The site to be bound on this acetyltransferase from Desulfobacteraceae poses a mixed chemical problem: nonpolar side chains lie among polar groups and positive charges. A binder has to cover the oily parts without depriving the polar ones of partners.

Target sequence: MHSKIQYSQVDASFTDKLTSFFESIHSNGWDKYFHPHPFNKKKAHEICHYNGGDLYFIQTMEKKICGYGMLRGWDEGYKIPSLGIIIHPDYRRKGLGEKFMVFLHERARKKGAKKIKLKVYPQNSRAIHLYRKLNYSFLGKEKGQLLAFVEL

The starting design is a helical minibinder of 85 residues: EELISKEEREELWKFFIGFFNFVGLFDDYDPDDPDDEDHQMYQQMAKFYEKLSNGEFTQKDLKKFEKFMEKYKGFFEEFEREFLQ

In silico complex, binder last:
């Protein structure tokens, strides 16, 4: 009846789906203002076989990936993880980005984080509004990106 | 073209950071409506920011920026009153 949103920590079983998702992002140019890493087959395999302290998740509906999210920095010993998120443009409705952010915040809390940081290009106005709605404050800059923080 | 001074650049950085914090108080705008005035204002701000972040912001750009702020005077008066004070 209603499509159910599911969240999964990525593993080897998602390799084909994540590869297709990454290649779609890159081939359509959706990585212009969101490029935390390359979006290609090699990276998708690497992420799906990753076994470290950082967290990588997919958001799915009807077994299709509609979003990809990450919390990184623990592998380098940082206490404040860096958040990254991208929602497939065909699914940019009904608050999927907000729901994924809430999920990522909860997972960061479970891992002991007190704050989350992120960087965002201001040209990504949809992300700017989402982050401000979730109480992130822009307190600095790094090259062409705004640096933002939220308290958990 | 003469680049703006170091002091002017730092003031603009503070202004832009404040702007992006303030704009988060708006409802989502429709990215498919290029005629929406709030959308147009935001896009122009992002273009000015890009020039500043690339180190390419000139005295001529500063004059253009001042005219742009005059075009959206009501918004920028509210922004300065509510966020920069």
């Amino acid at each position: 009846m209603h499509s159910k949103i599911q969240y999964s920590q990525v593993d080897a079983s998602f390799t084909d789906k994540l590869t297709s998702f990454f290649e779609s992002i890159h081939s359509n140019g959706w990585d212009k203002y969101f490029h935390p890493h390359p979006f290609n087959k090699k990276k998708a395999h690497e992420i799906c076989h990753y076994n470290g302290g950082d967290l990588y998740f997919i958001q799915t509906m009807e077994k299709k990936i509609c979003g990809y999210g990450m919390l990184r920095g623990w592998d380098e010993g940082y206490k404040i993880p860096s958040l990254g998120i991208i929602i497939h443009p065909d699914y940019r409705r009904k608050g999927l980005g907000e729901k994924f952010m809430v999920f990522l915040h909860e997972r960061a809390r479970k891992k002991g984080a007190k704050k989350i940081k992120l960087k965002v290009y201001p040209q990504n106005s949809r992300a700017i509004h989402l982050y401000r709605k979730l109480n992130y404050s822009f307190l600095g800059k790094e090259k062409g990106q705004l640096l933002a923080f939220v308290e958990l | 073209e003469e680049l703006i001074s170091k002091e002017e650049r730092e003031e603009l950085w503070k202004f832009f950071i404040g702007f992006f914090n303030f704009v988060g108080l708006f409802d989502d705008y429709d990215p498919d409506d290029p005629d929406d005035e709030d959308h147009q204002m935001y896009q122009q701000m992002a273009k000015f920011y890009e020039k500043l972040s690339n180190g390419e912001f000139t005295q001529k750009d500063l004059k253009k920026f001042e005219k742009f702020m005059e075009k959206y005077k009501g918004f920028f008066e509210e922004f300065e009153r509510e966020f920069l004070q």

All structures and effects on binding here come from a structure prediction model, so they are plausible estimates and not measurements. Each design is made from, and compared with, the best one so far, called the reference. Mutations are always in the binder, and residues numbered above 85 belong to the target.

What does A46E do in helix 2? It is expected to reduce affinity sharply. Ala46 rests against target Gln123, and with glutamate the binder cannot be placed reliably. A longer, charged side chain probably fits poorly this close to the target.

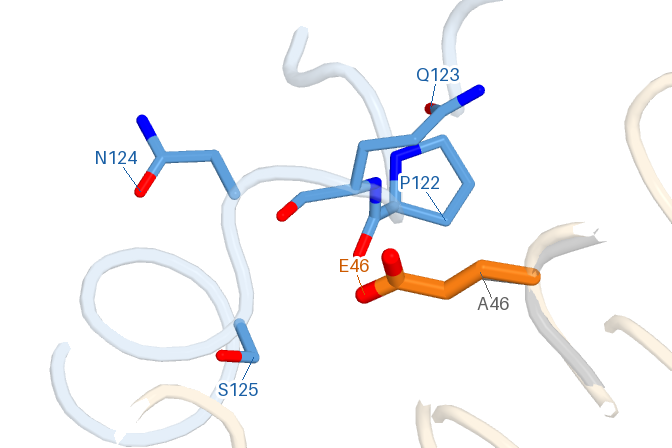
A46E laid onto the earlier pose, with the old side chain gray, the new one orange, and target Pro122, Gln123, Asn124 and Ser125 blue. Throughout, dashed lines are the polar contacts of just the one model drawn; the discussion ignores those that don't recur across predictions.

How does H39E, earlier in that helix, fare? It is expected to enhance affinity and becomes the reference. His39 has no steady partner, whereas glutamate hydrogen-bonds to target Ser125, a natural pairing of carboxylate and serine. Binder Gln43 also gains a bond to the backbone of Gln123, while Tyr49 loses touch with Gly144.

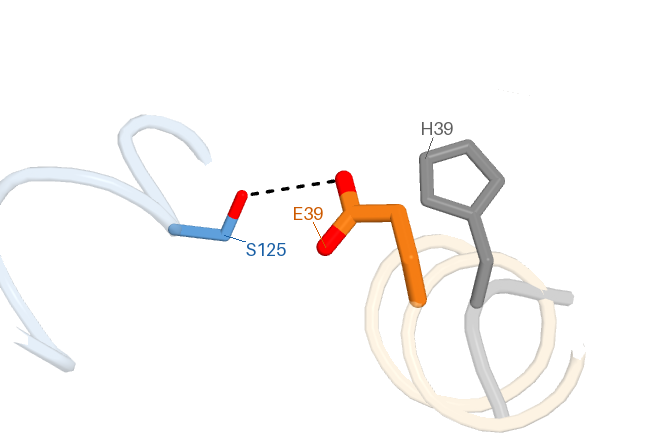
H39E beside target Ser125.

What follows from Y42N in helix 2? Predicted affinity stays about level, so tyrosine remains. Tyr42 bonds to the backbone of target Pro122 and lies against Pro122, Ser125 and Ile128; asparagine instead bonds to Ser125. New packing by binder Ile17 and Asn21 may offset the loss of the ring.

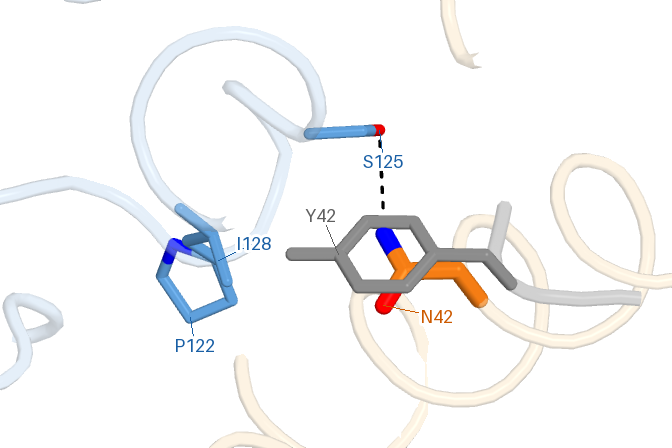
Y42N with target Pro122, Ser125 and Ile128.

What about Q43K and Y49W, both in helix 2? The pair is expected to enhance affinity, and both are carried forward. Lys43 gives up the hydrogen bonds of Gln43 to target Gln123 and Ser125. Trp49 keeps tyrosine's contacts with Pro122 and Leu146, reaches Lys141 and Gly144, and bonds to the Gly144 backbone. Binder Ile17 also settles against Phe138 and Gly140. The broader ring is a plausible source of the gain, though neither mutation is tested alone.

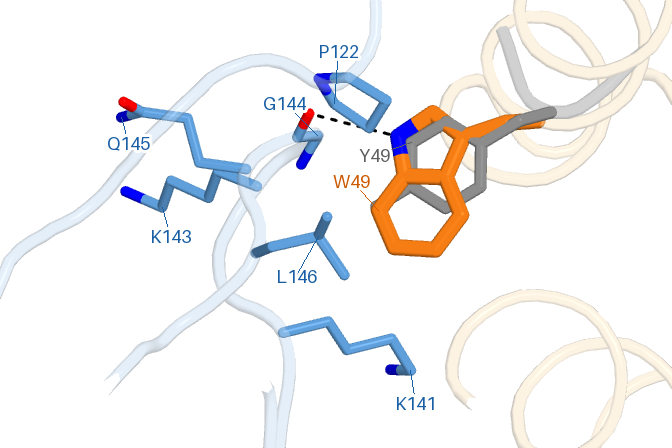
Y49W among target Pro122, Lys141, Gly144 and Leu146.

How do the loop mutations F26Q and Y29F act with M45A in helix 2? Little change in affinity is expected, and none is kept. Gln26 only grazes target His129, Phe29 leans on it as tyrosine does, and position 45 has no lasting target contact in either form.

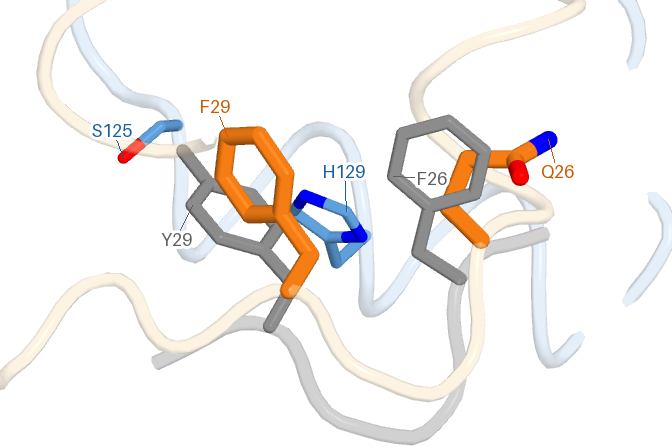
Y29F and F26Q with target Ser125 and His129.

And F26Q by itself? Again, affinity is expected to hold steady, and the reference stands. Phe26 has no consistent target contact to lose, and the faint touch of glutamine on His129 appears to add little.

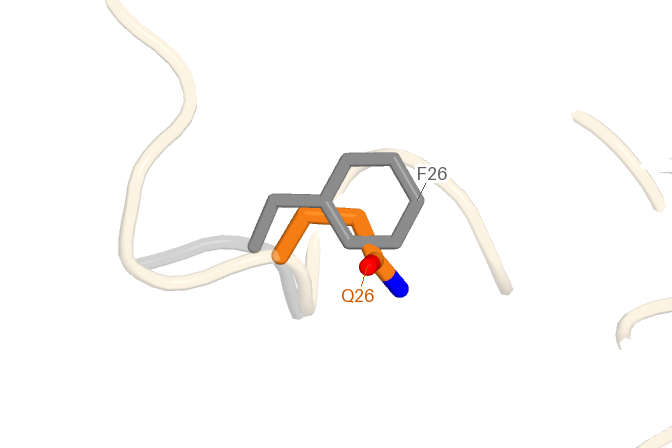
F26Q, with no target residue near enough to draw.

What happens with Y29R and P31V in the loop, plus E50F in helix 2? This design is expected to reduce affinity greatly. Arg29 trades ring packing on target His129 for a hydrogen bond to Ser125. Val31 keeps proline's contact with Arg126 but not with Ser125. Position 50 still just brushes Gln123, from which Ala46 disengages. A looser loop carrying positive charge near Arg126 could be responsible, but the effects cannot be separated.

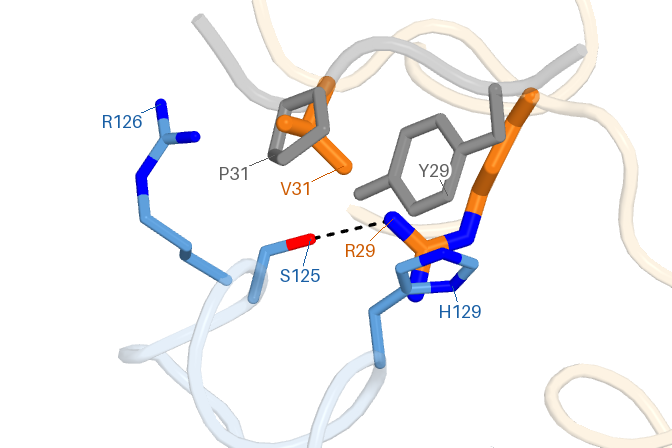
Y29R and P31V near target Ser125, Arg126 and His129.

What do E8Q and W13T do in helix 1? Together they are expected to reduce affinity. Position 8 has no regular target partner before or after, while tryptophan and threonine at 13 both meet target Lys141. The contacts leave the loss unexplained, although threonine offers less surface to the lysine's hydrocarbon stem.

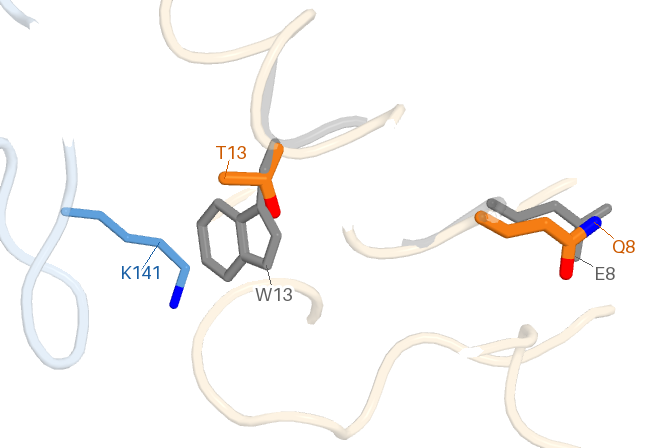
W13T and E8Q, with target Lys141.

How does the loop respond to P31Y? A large drop in affinity is expected. Pro31 nestles against target Ser125 and Arg126, and the tyrosine design has no dependable bound arrangement. Proline's compactness, its restraint on the backbone, or both may be needed here.

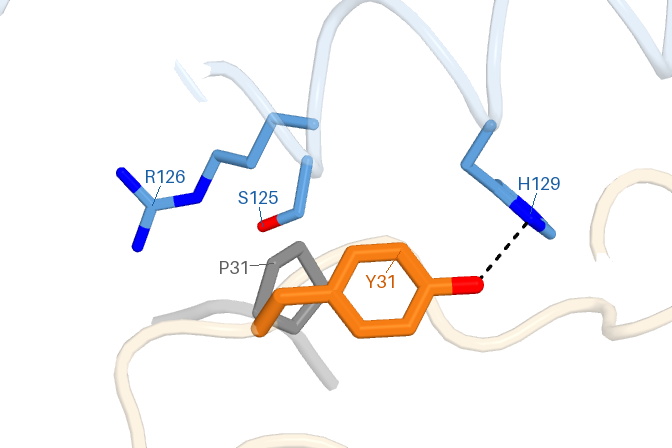
P31Y beside target Ser125, Arg126 and His129.

What does Y42M bring to helix 2? It is expected to enhance affinity, giving a new reference. Methionine surrenders tyrosine's hydrogen bond and packing at target Pro122, retains Ser125 and Ile128, and adds His129. Binder Phe20 now reaches Ile128, and Ala46 reaches Pro122. A flexible nonpolar chain may let these surfaces fit together more closely than the rigid ring allows.

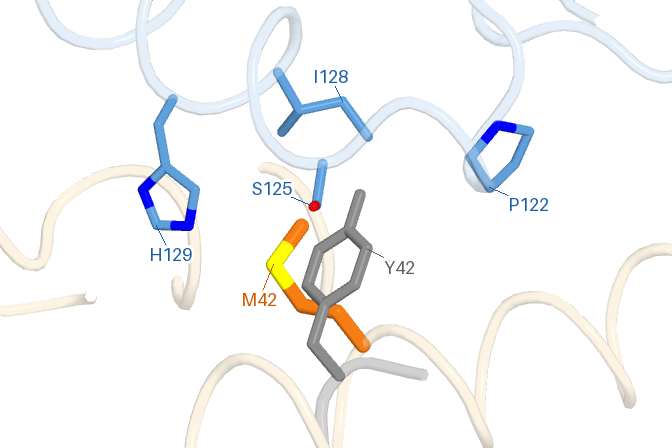
Y42M with target Pro122, Ser125, Ile128 and His129.

What if helix 2 takes M42Q, W49Y and E50N? Predicted affinity falls steeply. Gln42 replaces methionine's packing with a hydrogen bond to target His129. Tyr49 loses packing on Lys141 and Gln145, and its backbone bond shifts from Gly144 to Gln145. Asn50 bonds to Gln123, and binder Ser53 to the backbone of Lys143 and Gly144. The added hydrogen bonds apparently fail to repay the lost packing, perhaps because polar groups must first shed water.

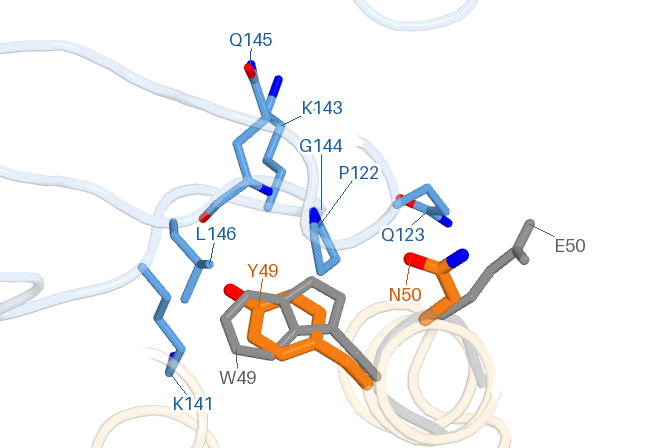
W49Y and E50N near target Pro122, Gln123, Lys141, Gly144 and Gln145.

How do F20M in helix 1 and F26R in the loop compare with the reference? They are expected to reduce affinity. Met20 retains target Pro122, Phe138 and Leu146 but misses Ile128, while position 26 only skims His129 either way. Binder Met42 also loses His129, and Trp49 loses Gln145. Phenylalanine may fill this nonpolar patch better, though the arginine could contribute to the loss.

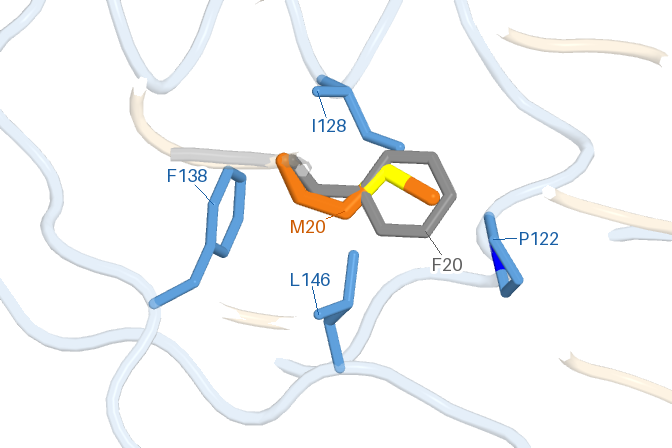
F20M among target Pro122, Ile128, Phe138 and Leu146.

What comes of L25D in helix 1 with Y29H in the loop? The combination is expected to reduce affinity severely. In the reference, Leu25 lies against target Arg132, while Tyr29 rests on Ser125 and His129 and bonds to Ser125 and the Arg126 backbone. The new design's placement is too uncertain to read contacts from, so lost nonpolar surface is only a possible explanation.

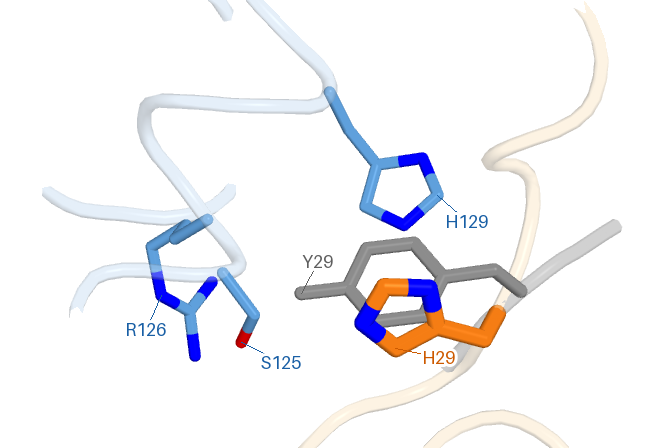
Y29H laid onto the earlier pose, with target Ser125, Arg126 and His129.

What does Y29F do alone? No real shift in affinity is expected, and Tyr29 stays. Phenylalanine loses both hydrogen bonds but still sits against target Ser125 and His129. This suggests that the ring matters more than its hydroxyl.

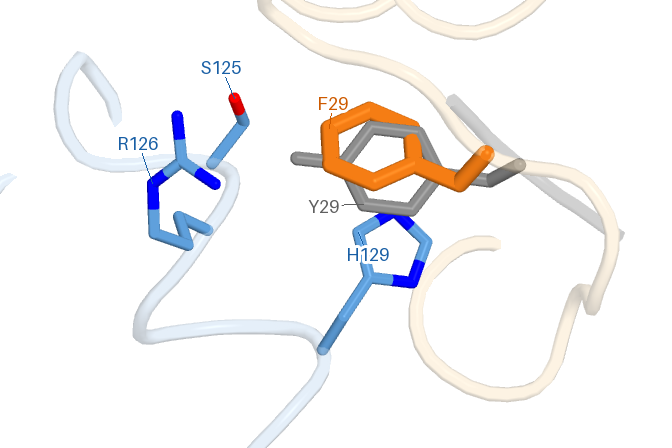
Y29F near target Ser125, Arg126 and His129.

How does M42V fare in helix 2? It is expected to reduce affinity. Where methionine spans target Ser125, Ile128 and His129, valine scarcely reaches Ser125. Binder Tyr29 also lets go of Ser125, although Pro31 gains His129. Being nonpolar seems insufficient when the side chain is short and branched.

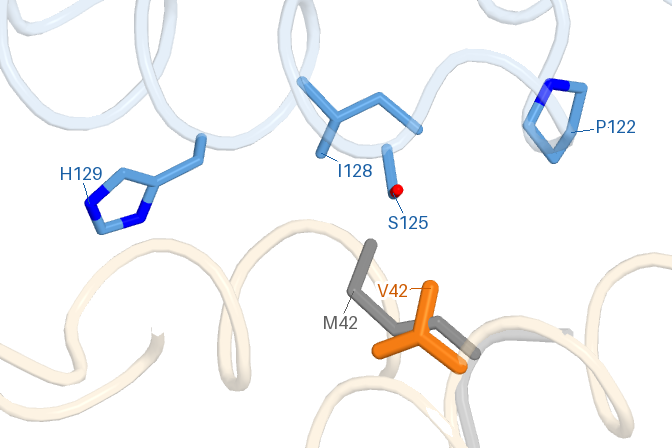
M42V with target Pro122, Ser125, Ile128 and His129.

What about the charge reversal E70K in helix 3? Predicted affinity is essentially unchanged, and the mutation is left behind. Neither side chain engages the target consistently, which probably explains the indifference.

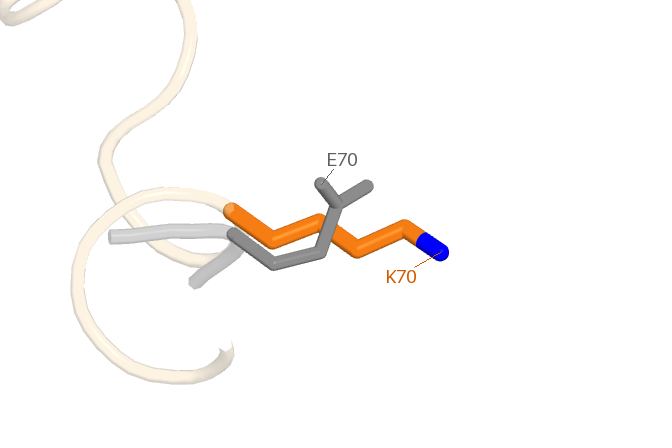
E70K, with no target residue close enough to show.

What results from G24L in helix 1 with E39D and M42A in helix 2? Much lower affinity is expected. Leu24 meets target Ile128 and Arg132, in place of glycine's backbone bond to His129. Asp39 preserves the bond to Ser125, but Ala42 loses methionine's contacts, and Tyr29 parts from Ser125. Shortening position 42 is a likely contributor, given the valine result, though the other mutations may share the cost.

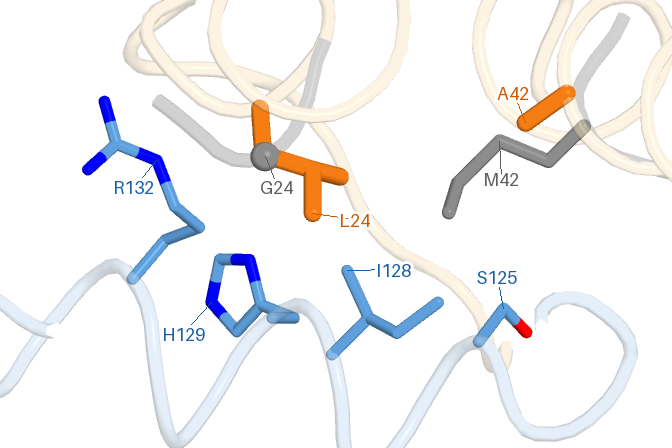
G24L and M42A near target Ser125, Ile128, His129 and Arg132.

What is the effect of E39G? It is expected to reduce affinity strongly. The hydrogen bond to target Ser125 disappears, and the nearby loop changes too: Tyr29 loses its Ser125 bond and His129 packing, and Asp30 its salt bridge to target Arg93, although Phe26 gains a backbone bond to His129. Glycine may both remove an anchor and loosen helix 2.

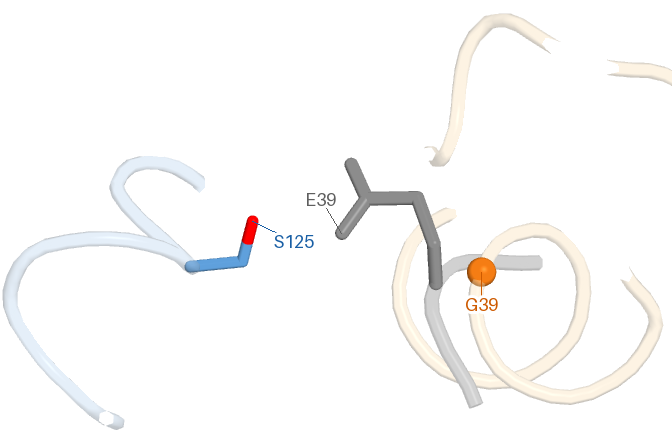
E39G beside target Ser125.

How do D38L and Q44K in helix 2 combine with F83Y in helix 4? They are expected to enhance affinity, and all three enter the reference. None of the new side chains holds a target contact, and of the old ones Phe83 merely grazes Arg132. Binder Pro31 gains His129, while Leu25 loses Arg132 and Tyr29 loses Ser125. These contacts do not account for the improvement.

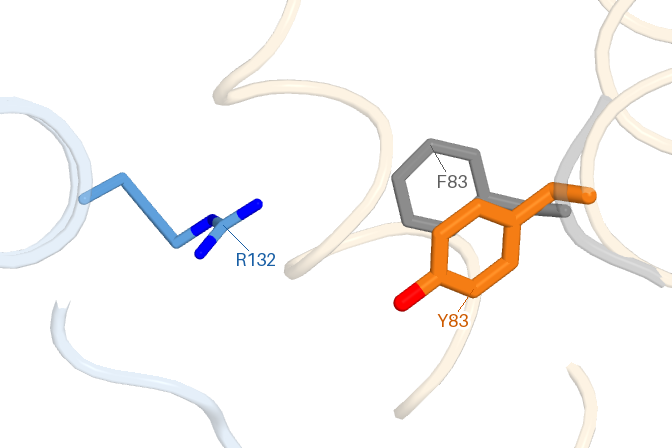
F83Y with target Arg132.

This last design is the best overall, with predicted affinity far above that of the start. It carries D38L, H39E, Y42M, Q43K, Q44K, Y49W and F83Y.

Final sequence: EELISKEEREELWKFFIGFFNFVGLFDDYDPDDPDDELEQMMKKMAKFWEKLSNGEFTQKDLKKFEKFMEKYKGFFEEFEREYLQ

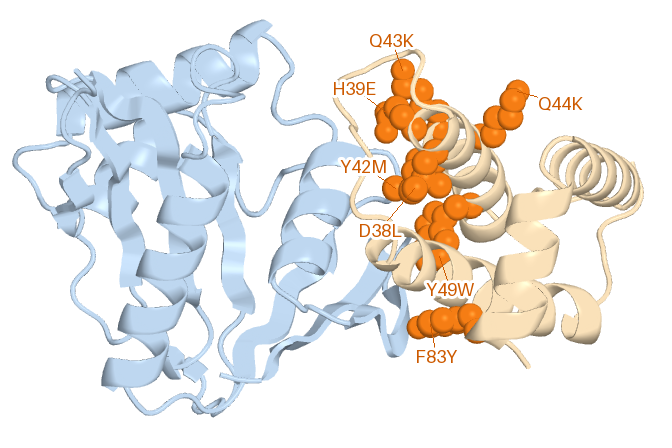
The final complex, with the target pale blue, the binder pale orange, and side chains that differ from the start as orange spheres.

The predictions favor broad nonpolar packing supported by a few well-placed polar groups. On helix 1, this means aromatic Phe20 against target Pro122, Ile128, Phe138 and Leu146, and probably a large ring at 13 against Lys141. Ile17 and Asn21 also meet Phe138, though neither is varied. On helix 2, they favor glutamate at 39 for Ser125, a long, flexible nonpolar chain at 42 for Ile128, and small alanine at 46. Tryptophan at 49 appears to suit the surface from Lys141 to Leu146.

In the binder's loop, the predictions favor tyrosine or phenylalanine at 29 against target His129 and proline at 31, with Asp32 forming salt bridges to Arg93 and Arg126 in the final model. They discourage glutamate at 46, a bulky ring at 31, glycine at 39 and valine in place of Met42, and they suggest caution in trading established packing for extra hydrogen bonds.